Student: I'd like to understand the patch this nanobody covers on its target, the DUF4936 domain-containing protein from Crenobacter: the end of a helix, a neighbouring strand and the loops around them. Here are the two starting sequences.

Target: MTASLYVYFKVPAGVADEVARRLFALQRRLAAETGVAGRLCRRRDDESTWMEVYEDVADPDGFAAHRDALWRDADLDGFALAPHLEWFAPLAAPRAPDRR
Starting nanobody: DVQLVESGGGLVQPGGSLRLSCAASGDTVSNYLMGWYRQAPGKQRELVATITRSGRTNYADSVKGRFTISRDNAKNTVYLQMNSLRPEDTAVYYCNALLRLGINDYLDYWGQGTLVTVSS

What does each side bring to the interface?

Tutor: Numbering runs sequentially along each chain. The target offers a mixed surface. Its helical residues are Arg22, Asp77, Gly78 and Phe79, with Asp75 in a loop just before the last three. Small, greasy loop residues follow, Ala80, Ala82 and Pro83, and then His84, Leu85 and Trp87 in a strand. A second loop supplies Pro12, Ala13, Gly14 and Val15.

On the nanobody, framework Glu46 and Leu47 cover the Pro12 loop and Phe79. In CDR2, Thr50 hydrogen-bonds to the backbone of Gly78, Arg56 forms a salt bridge with Asp75, and Asn58 hydrogen-bonds to Asp75. CDR1 Leu33 sits against Ala80. In CDR3, Leu98, Asn104 and Tyr106 cover the stretch from Ala80 to Leu85.

Student: And how firm is all this?

Tutor: Every binding result we discuss is a computational prediction, not a laboratory measurement, and the structures are computed too. Whether any of these designs really binds is unknown. Each variant is compared with the running best, and its mutations are kept only if it ranks better.

Student: Start with a CDR3 triple, Leu98Trp/Asn104Phe/Tyr106Met. What do those residues do beforehand?

Tutor: Leu98 rests on the target's Ala80 and Ala82. Asn104 lies against His84 and hydrogen-bonds to the backbone of Leu85. Tyr106 covers Ala82 and Pro83 and hydrogen-bonds to the backbone of Pro83. The variant ranks far worse, and the starting design stays the running best. The model finds no placement it trusts. Phenylalanine and methionine have no side-chain hydrogen-bonding group to replace those two bonds, which may contribute, but three changes at once can't be separated.

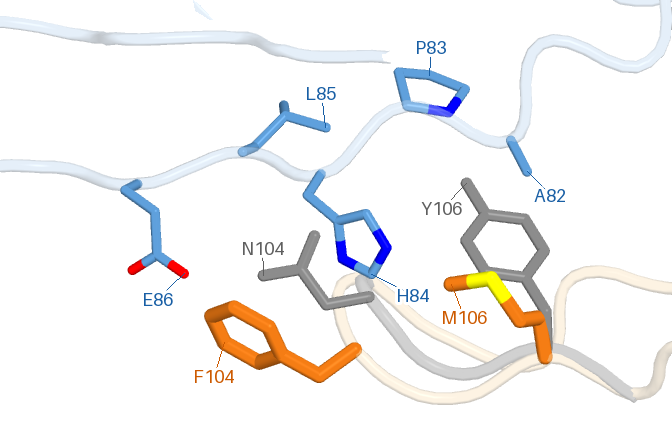
Asn104Phe and Tyr106Met laid onto the earlier design's pose, near target residues Ala82 to Glu86, with old side chains gray, new ones orange and the target blue. Here and below, any dashes link polar atoms that lie close in one sampled model; some don't hold up in repeat predictions, and the text doesn't count them.

Student: Now a single mutation, Asn104Lys, in the same loop.

Tutor: Asn104 is the residue touching His84 and the Leu85 backbone. By the model, the lysine variant is far less likely to bind, so it is dropped. No reliable pose emerges. Lysine is longer and charged, and probably can't fill asparagine's compact, neutral role here.

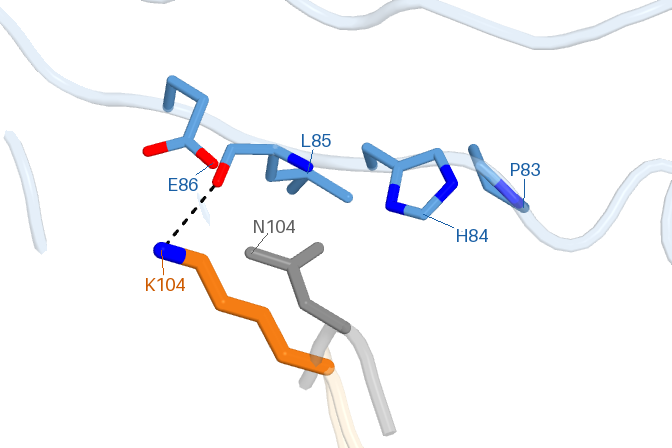
Asn104Lys beside target residues Pro83, His84, Leu85 and Glu86.

Student: Next, one CDR2 mutation with two in CDR3: Thr50Ile/Leu98Arg/Tyr106Asn.

Tutor: Thr50 holds the Gly78 backbone, Leu98 covers the two alanines, and Tyr106 covers Ala82 and Pro83 while bonding to the Pro83 backbone. Predicted affinity is much lower, and the running best is unchanged. The interface can't be placed with confidence. One plausible factor is arginine's charge, set where leucine met small nonpolar residues, though the blame can't be divided among the three.

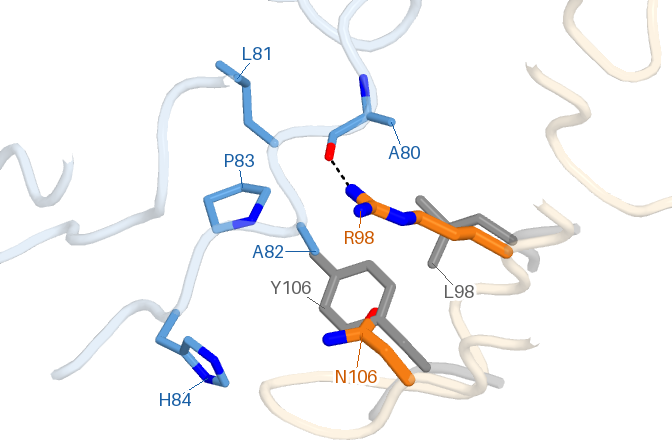
Leu98Arg and Tyr106Asn near target residues Ala80 to His84.

Student: Then Asn104Ser, alone. Serine is small and polar.

Tutor: It replaces the same asparagine, with its contact on His84 and its bond to the Leu85 backbone. This variant is predicted to destabilize the complex severely, and it isn't kept. Again there is no dependable pose. Serine can hydrogen-bond, but its shorter side chain may not reach as asparagine does.

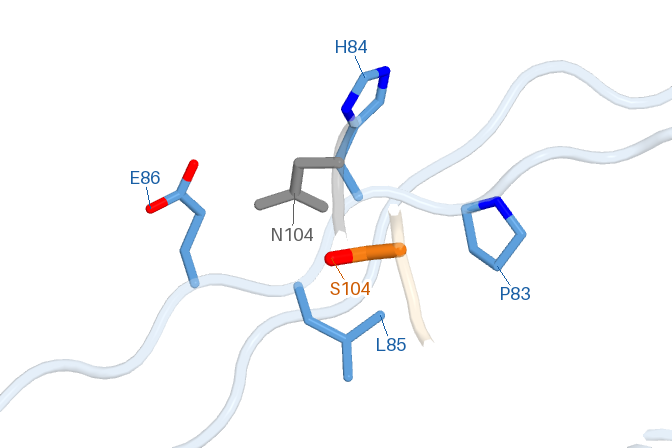
Asn104Ser beside target residues Pro83, His84, Leu85 and Glu86.

Student: What about Leu33Glu/Leu98Asn/Asn104Arg, spread over CDR1 and CDR3?

Tutor: Leu33 and Leu98 both sit on Ala80, with Leu98 also reaching Ala82, and Asn104 serves His84 and Leu85. The variant ranks far worse and is set aside. The model loses its grip on the binding mode. Two greasy side chains become polar or charged against alanines, a likely handicap, but the arginine could matter as much.

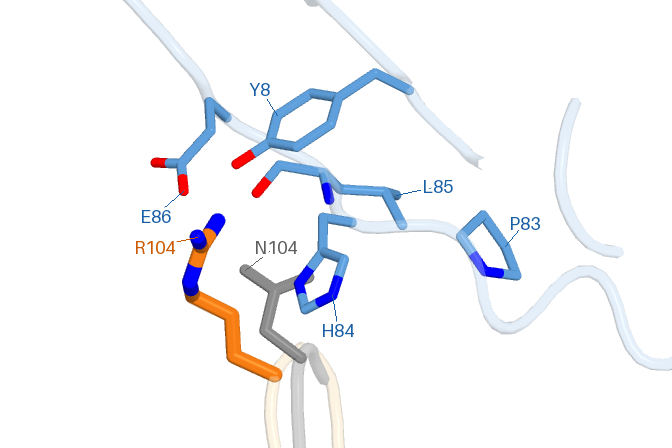
Asn104Arg laid onto the earlier design's pose, near target residues Tyr8 and Pro83 to Glu86.

Student: Another CDR3 triple: Leu98Trp/Asn104Asp/Tyr106Asn.

Tutor: The old residues cover Ala80 and Ala82, His84 and Leu85, and Ala82 and Pro83 respectively. By the model, this one is far less likely to bind, and the starting design still leads. No trustworthy pose comes back. Asparagine lacks tyrosine's aromatic ring, so cover over Pro83 probably shrinks, yet no single mutation can be singled out.

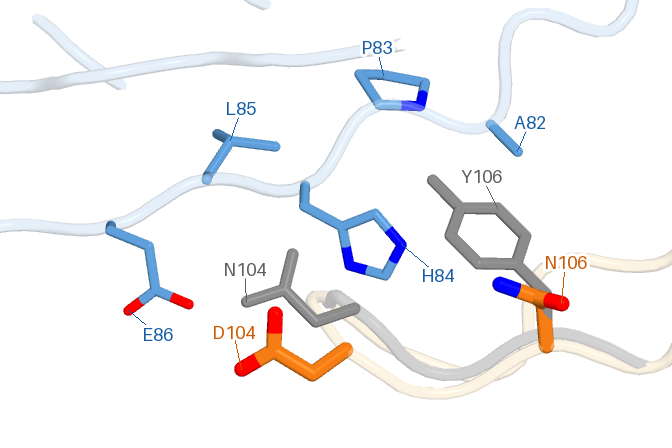
Asn104Asp and Tyr106Asn laid onto the earlier design's pose, near target residues Ala82 to Glu86.

Student: And Leu98Val/Arg100Leu/Asn104Tyr, also in CDR3?

Tutor: Leu98 and Asn104 have the contacts we've described; Arg100 has no steady contact with the target. Predicted affinity falls a long way, and nothing is carried forward. The new contacts can't be read, because the pose is uncertain. Tyrosine is much bulkier than asparagine and may not fit beside His84, but the triple doesn't isolate it.

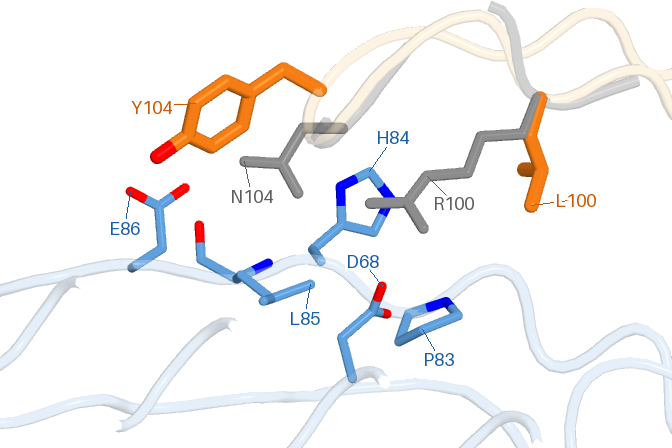
Asn104Tyr and Arg100Leu laid onto the earlier design's pose, near target residues Asp68 and Pro83 to Glu86.

Student: Back to CDR2, with Thr50Tyr by itself.

Tutor: Thr50's side chain hydrogen-bonds to the backbone of Gly78 on the helix. The tyrosine variant ranks far worse, so threonine stays. The model commits to no pose. Tyrosine also carries a hydroxyl, so size is the likelier problem: a large ring replaces a small side chain.

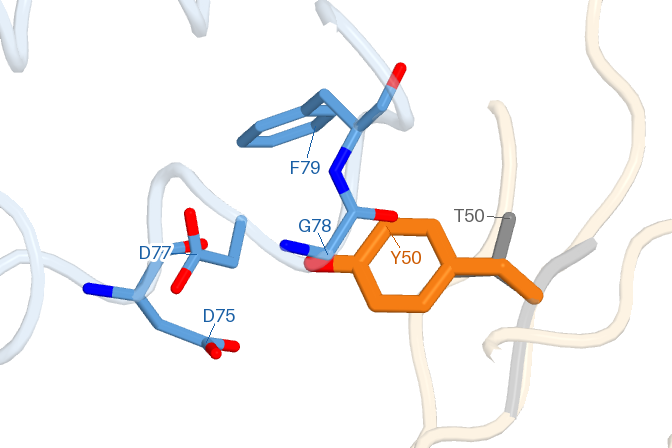
Thr50Tyr laid onto the earlier design's pose, near target residues Asp75, Asp77, Gly78 and Phe79.

Student: Now Asn58Gln in CDR2 with Leu98Phe/Ile103Arg in CDR3.

Tutor: Asn58 hydrogen-bonds to Asp75, Leu98 covers Ala80 and Ala82, and Ile103 has no steady contact. This variant is more likely to bind, by the model, and all three mutations are carried forward. Gln58 now hydrogen-bonds to Arg22 and lies over Gly78 and Phe79. Phe98 keeps both alanines, Arg103 rests against Leu85, and the unchanged Leu33 gains contact with Gly78. Glutamine's extra length may explain its wider reach, but the gain belongs to the three together.

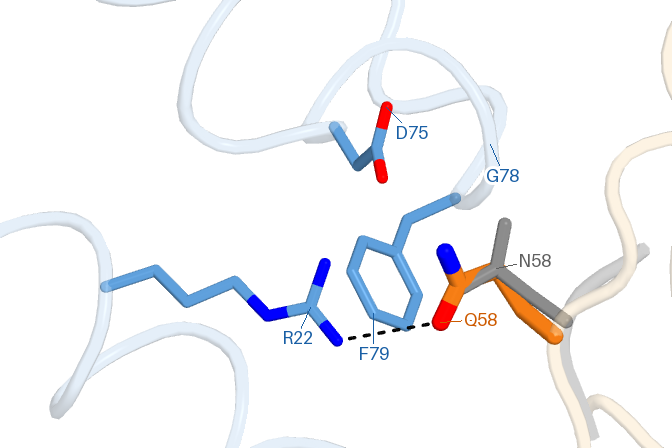
Asn58Gln beside target residues Arg22, Asp75, Gly78 and Phe79.

Student: On that new running best, Leu33Ile in CDR1?

Tutor: Leu33 sits against Gly78 and Ala80. The isoleucine variant ranks better still, and the mutation is kept. Oddly, Ile33 makes only light contact with Asp77 and Gly78, less than leucine had. The contacts don't explain the gain.

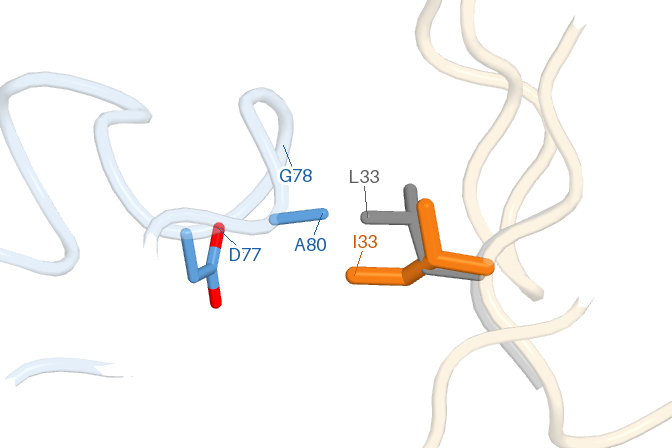
Leu33Ile beside target residues Asp77, Gly78 and Ala80.

Student: Then a change at the new glutamine: Gln58Asp.

Tutor: In the running best, Gln58 hydrogen-bonds to both Arg22 and Asp75 and covers Gly78 and Phe79. With aspartate, the complex is predicted to be greatly destabilized, and glutamine stays. No firm pose results. Aspartate is shorter and negatively charged, and repulsion from the target's Asp75 is a reasonable suspect.

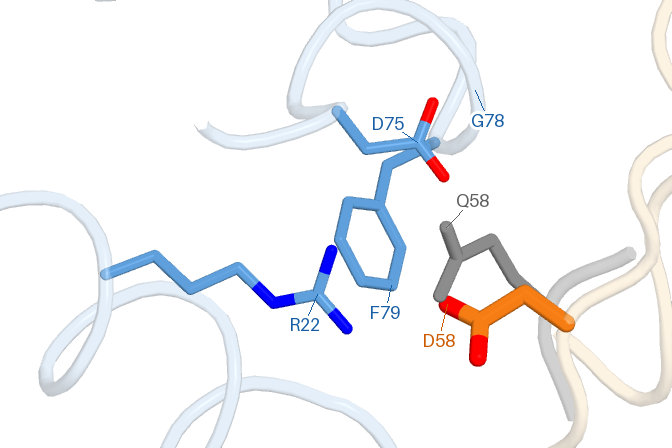
Gln58Asp laid onto the earlier design's pose, near target residues Arg22, Asp75, Gly78 and Phe79.

Student: A CDR2 triple next: Thr50Asp/Arg56Met/Tyr59Val.

Tutor: Thr50 bonds to the Gly78 backbone, Arg56 lies against Asp75 and forms a salt bridge with it, and Tyr59 only grazes Val15. Predicted affinity is much lower, and the running best holds. The model can't settle the interface. Methionine is uncharged, so it can't form that salt bridge, a probable part of the loss. How much the other two add is unknown.

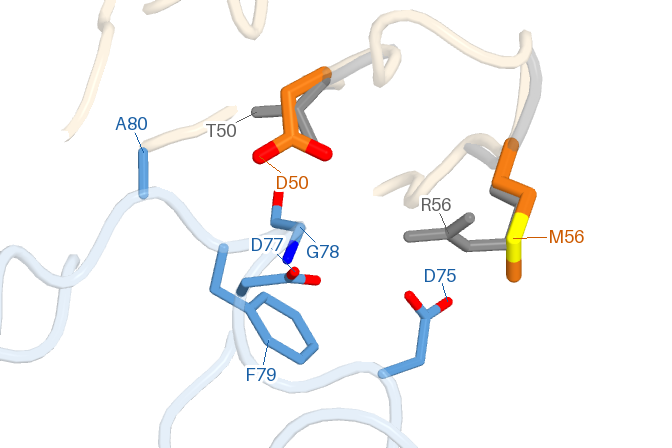
Arg56Met and Thr50Asp laid onto the earlier design's pose, near target residues Asp75 and Asp77 to Ala80.

Student: And Thr50Asn/Gln58Glu/Arg103Ser?

Tutor: Thr50 bonds to the Gly78 backbone, and Gln58 to Arg22 and Asp75; Arg103 now touches Trp87 only lightly. The variant is far less likely to bind, by the model, and is not kept. Its pose is unreliable. Glutamate is about glutamine's size but negative, so charge near Asp75 may again hurt, though the other mutations cloud the reading.

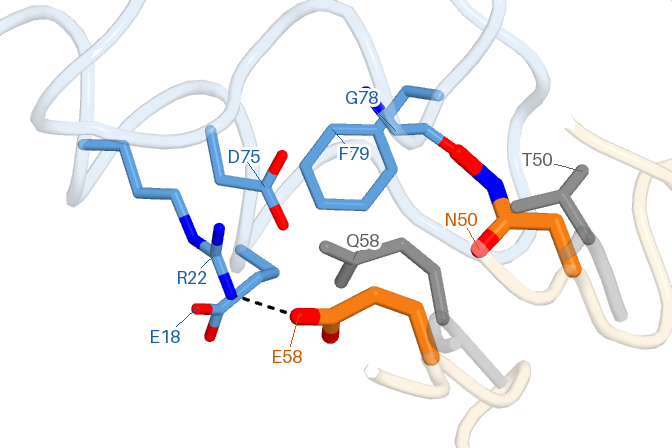
Gln58Glu and Thr50Asn near target residues Glu18, Arg22, Asp75, Gly78 and Phe79.

Student: How about Thr50Gln/Thr52Tyr in CDR2 with Tyr106Ala in CDR3?

Tutor: Thr50 bonds to the Gly78 backbone, Thr52 brushes Gly78, and Tyr106 covers Ala82 and Pro83 while bonding to the Pro83 backbone. It ranks far worse, and all three mutations are dropped. No pose can be trusted. Alanine has neither tyrosine's ring nor its hydroxyl, a likely cost, but not one this variant isolates.

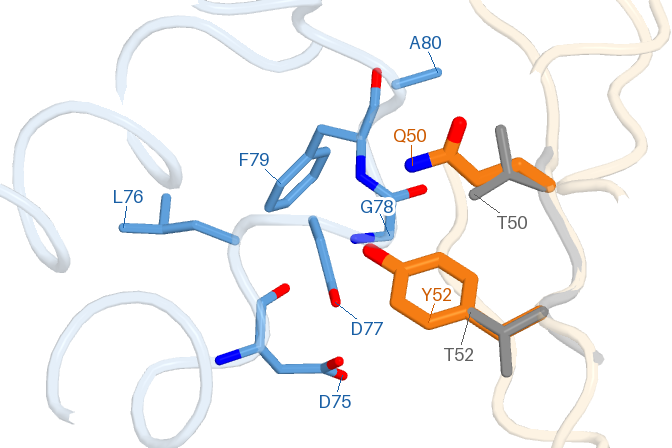
Thr52Tyr and Thr50Gln laid onto the earlier design's pose, near target residues Asp75 to Ala80.

Student: Next, Phe98Val alone in CDR3.

Tutor: Phe98 lies across Ala80 and Ala82. The valine variant ranks worse, though not drastically so, and phenylalanine stays. This time the contact is readable: Val98 just grazes Ala80 and no longer covers Ala82. The smaller side chain probably buries less nonpolar surface.

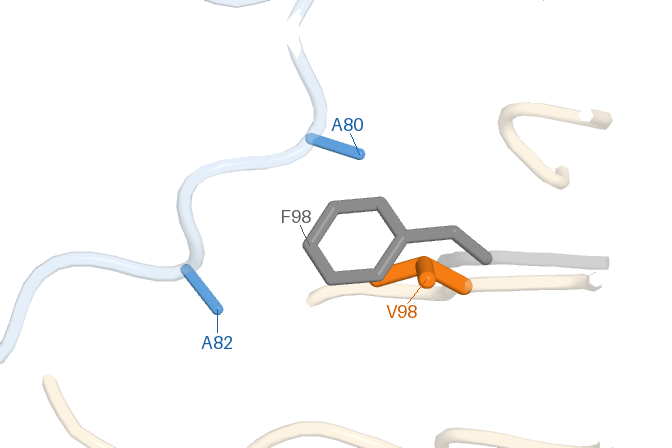
Phe98Val beside target residues Ala80 and Ala82.

Student: And Tyr59Trp, at the edge of CDR2?

Tutor: Tyr59 makes only slight contact with Val15. The two designs rank about level, so the running best is kept as it is. Trp59 touches Val15 just as lightly. With so little contact before or after, a neutral result is unsurprising.

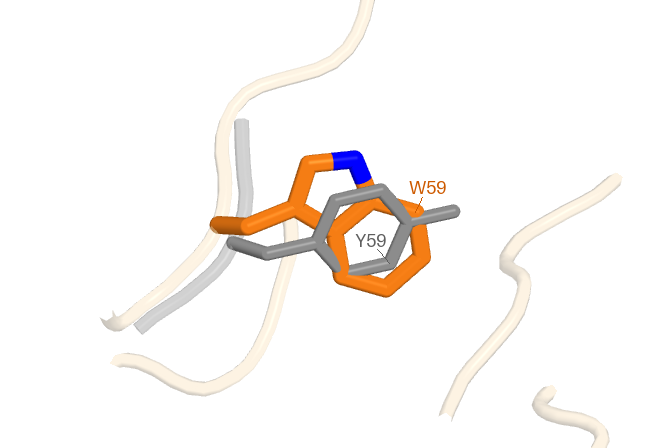
Tyr59Trp, with no target residue close enough to be drawn.

Student: Then Thr50Ile/Arg103Tyr/Tyr106His.

Tutor: Thr50 holds the Gly78 backbone, Arg103 lightly touches Trp87, and Tyr106 covers Ala82 and Pro83 and bonds to the Pro83 backbone. The variant is predicted to destabilize the complex badly, and nothing carries over. The pose is not credible. Isoleucine can't make a side-chain hydrogen bond to Gly78, which may matter, but the effects are tangled.

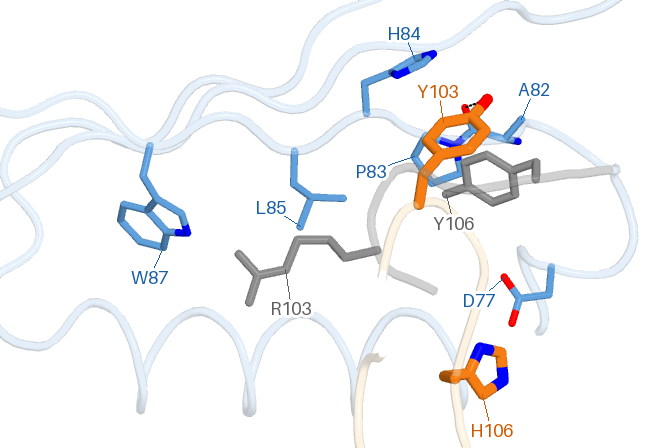
Arg103Tyr and Tyr106His near target residues Asp77, Ala82 to Leu85 and Trp87.

Student: Asn104Ser comes up again, now on the current running best.

Tutor: Asn104 still touches His84 and hydrogen-bonds to the Leu85 backbone. Predicted affinity is again far lower, and asparagine remains. Here the model does show contacts: Ser104 keeps the bond to Leu85 but loses His84. That suggests the bond alone isn't enough, and that the smaller side chain gives up useful contact.

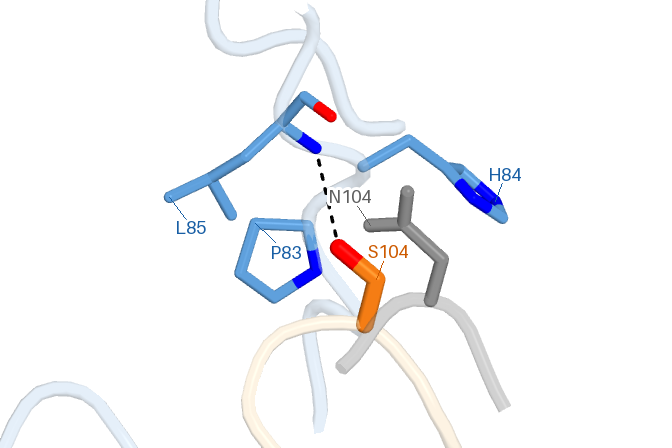
Asn104Ser beside target residues Pro83, His84 and Leu85.

Student: And Tyr106Ile, alone?

Tutor: Tyr106 pairs its cover over Ala82 and Pro83 with a hydrogen bond to the Pro83 backbone. The isoleucine variant ranks far worse, and tyrosine stays. No confident placement survives. Isoleucine is nonpolar but has no ring or hydroxyl, so greasiness alone seems insufficient.

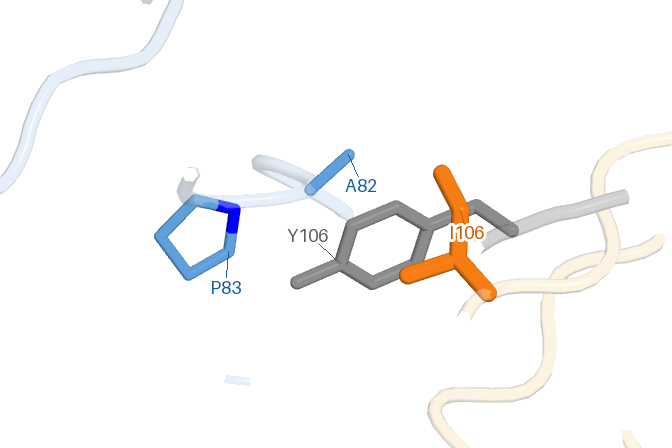
Tyr106Ile beside target residues Ala82 and Pro83.

Student: So which design finishes on top?

Tutor: The one carrying Leu33Ile/Asn58Gln/Leu98Phe/Ile103Arg. It ranks far better than the starting design, and its interface is predicted with confidence.

Best design: DVQLVESGGGLVQPGGSLRLSCAASGDTVSNYIMGWYRQAPGKQRELVATITRSGRTQYADSVKGRFTISRDNAKNTVYLQMNSLRPEDTAVYYCNAFLRLGRNDYLDYWGQGTLVTVSS

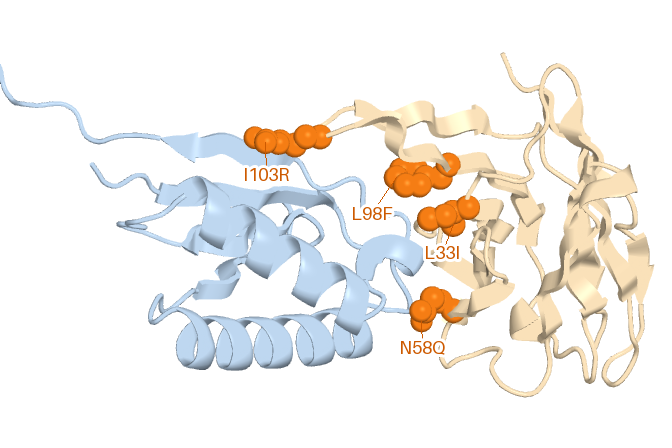
The whole complex, with the target pale blue, the nanobody pale orange and the side chains that differ from the start as orange spheres.

Student: What does this target want from a binder, then?

Tutor: The predictions favor asparagine at 104, against His84 and the Leu85 backbone. Lysine and serine each fare far worse there alone, and phenylalanine, arginine, aspartate and tyrosine do so in combinations. They also favor tyrosine at 106, aromatic and able to hydrogen-bond, over Ala82 and Pro83: isoleucine ranks far worse alone, as do methionine, asparagine, alanine and histidine in company.

At 98, facing Ala80 and Ala82, a broad nonpolar side chain suits. Phenylalanine beats valine directly in the rankings; its edge over leucine is less certain, since it arrives with two other mutations. Tryptophan appears only in triples that rank far worse, so bigger isn't shown to be better.

Facing the helix, small, polar Thr50 looks hard to replace. Tyrosine does badly alone, and isoleucine, aspartate, asparagine and glutamine do badly alongside other changes. At 58, a neutral, long glutamine is favored. Aspartate ranks far worse alone and glutamate in a triple, so avoid negative charge close to Asp75. Arg56, with its positive charge, suits that same aspartate, though its loss is tested only in a triple.

Some positions teach less. Isoleucine at 33 ranks better for reasons the contacts don't show, Arg103's share of the predicted gain is unknown, and Tyr59 seems to tolerate tryptophan at the rim. For a next design, the predictions favor holding Thr50, Asn104 and Tyr106 fixed and exploring the edges, one mutation at a time.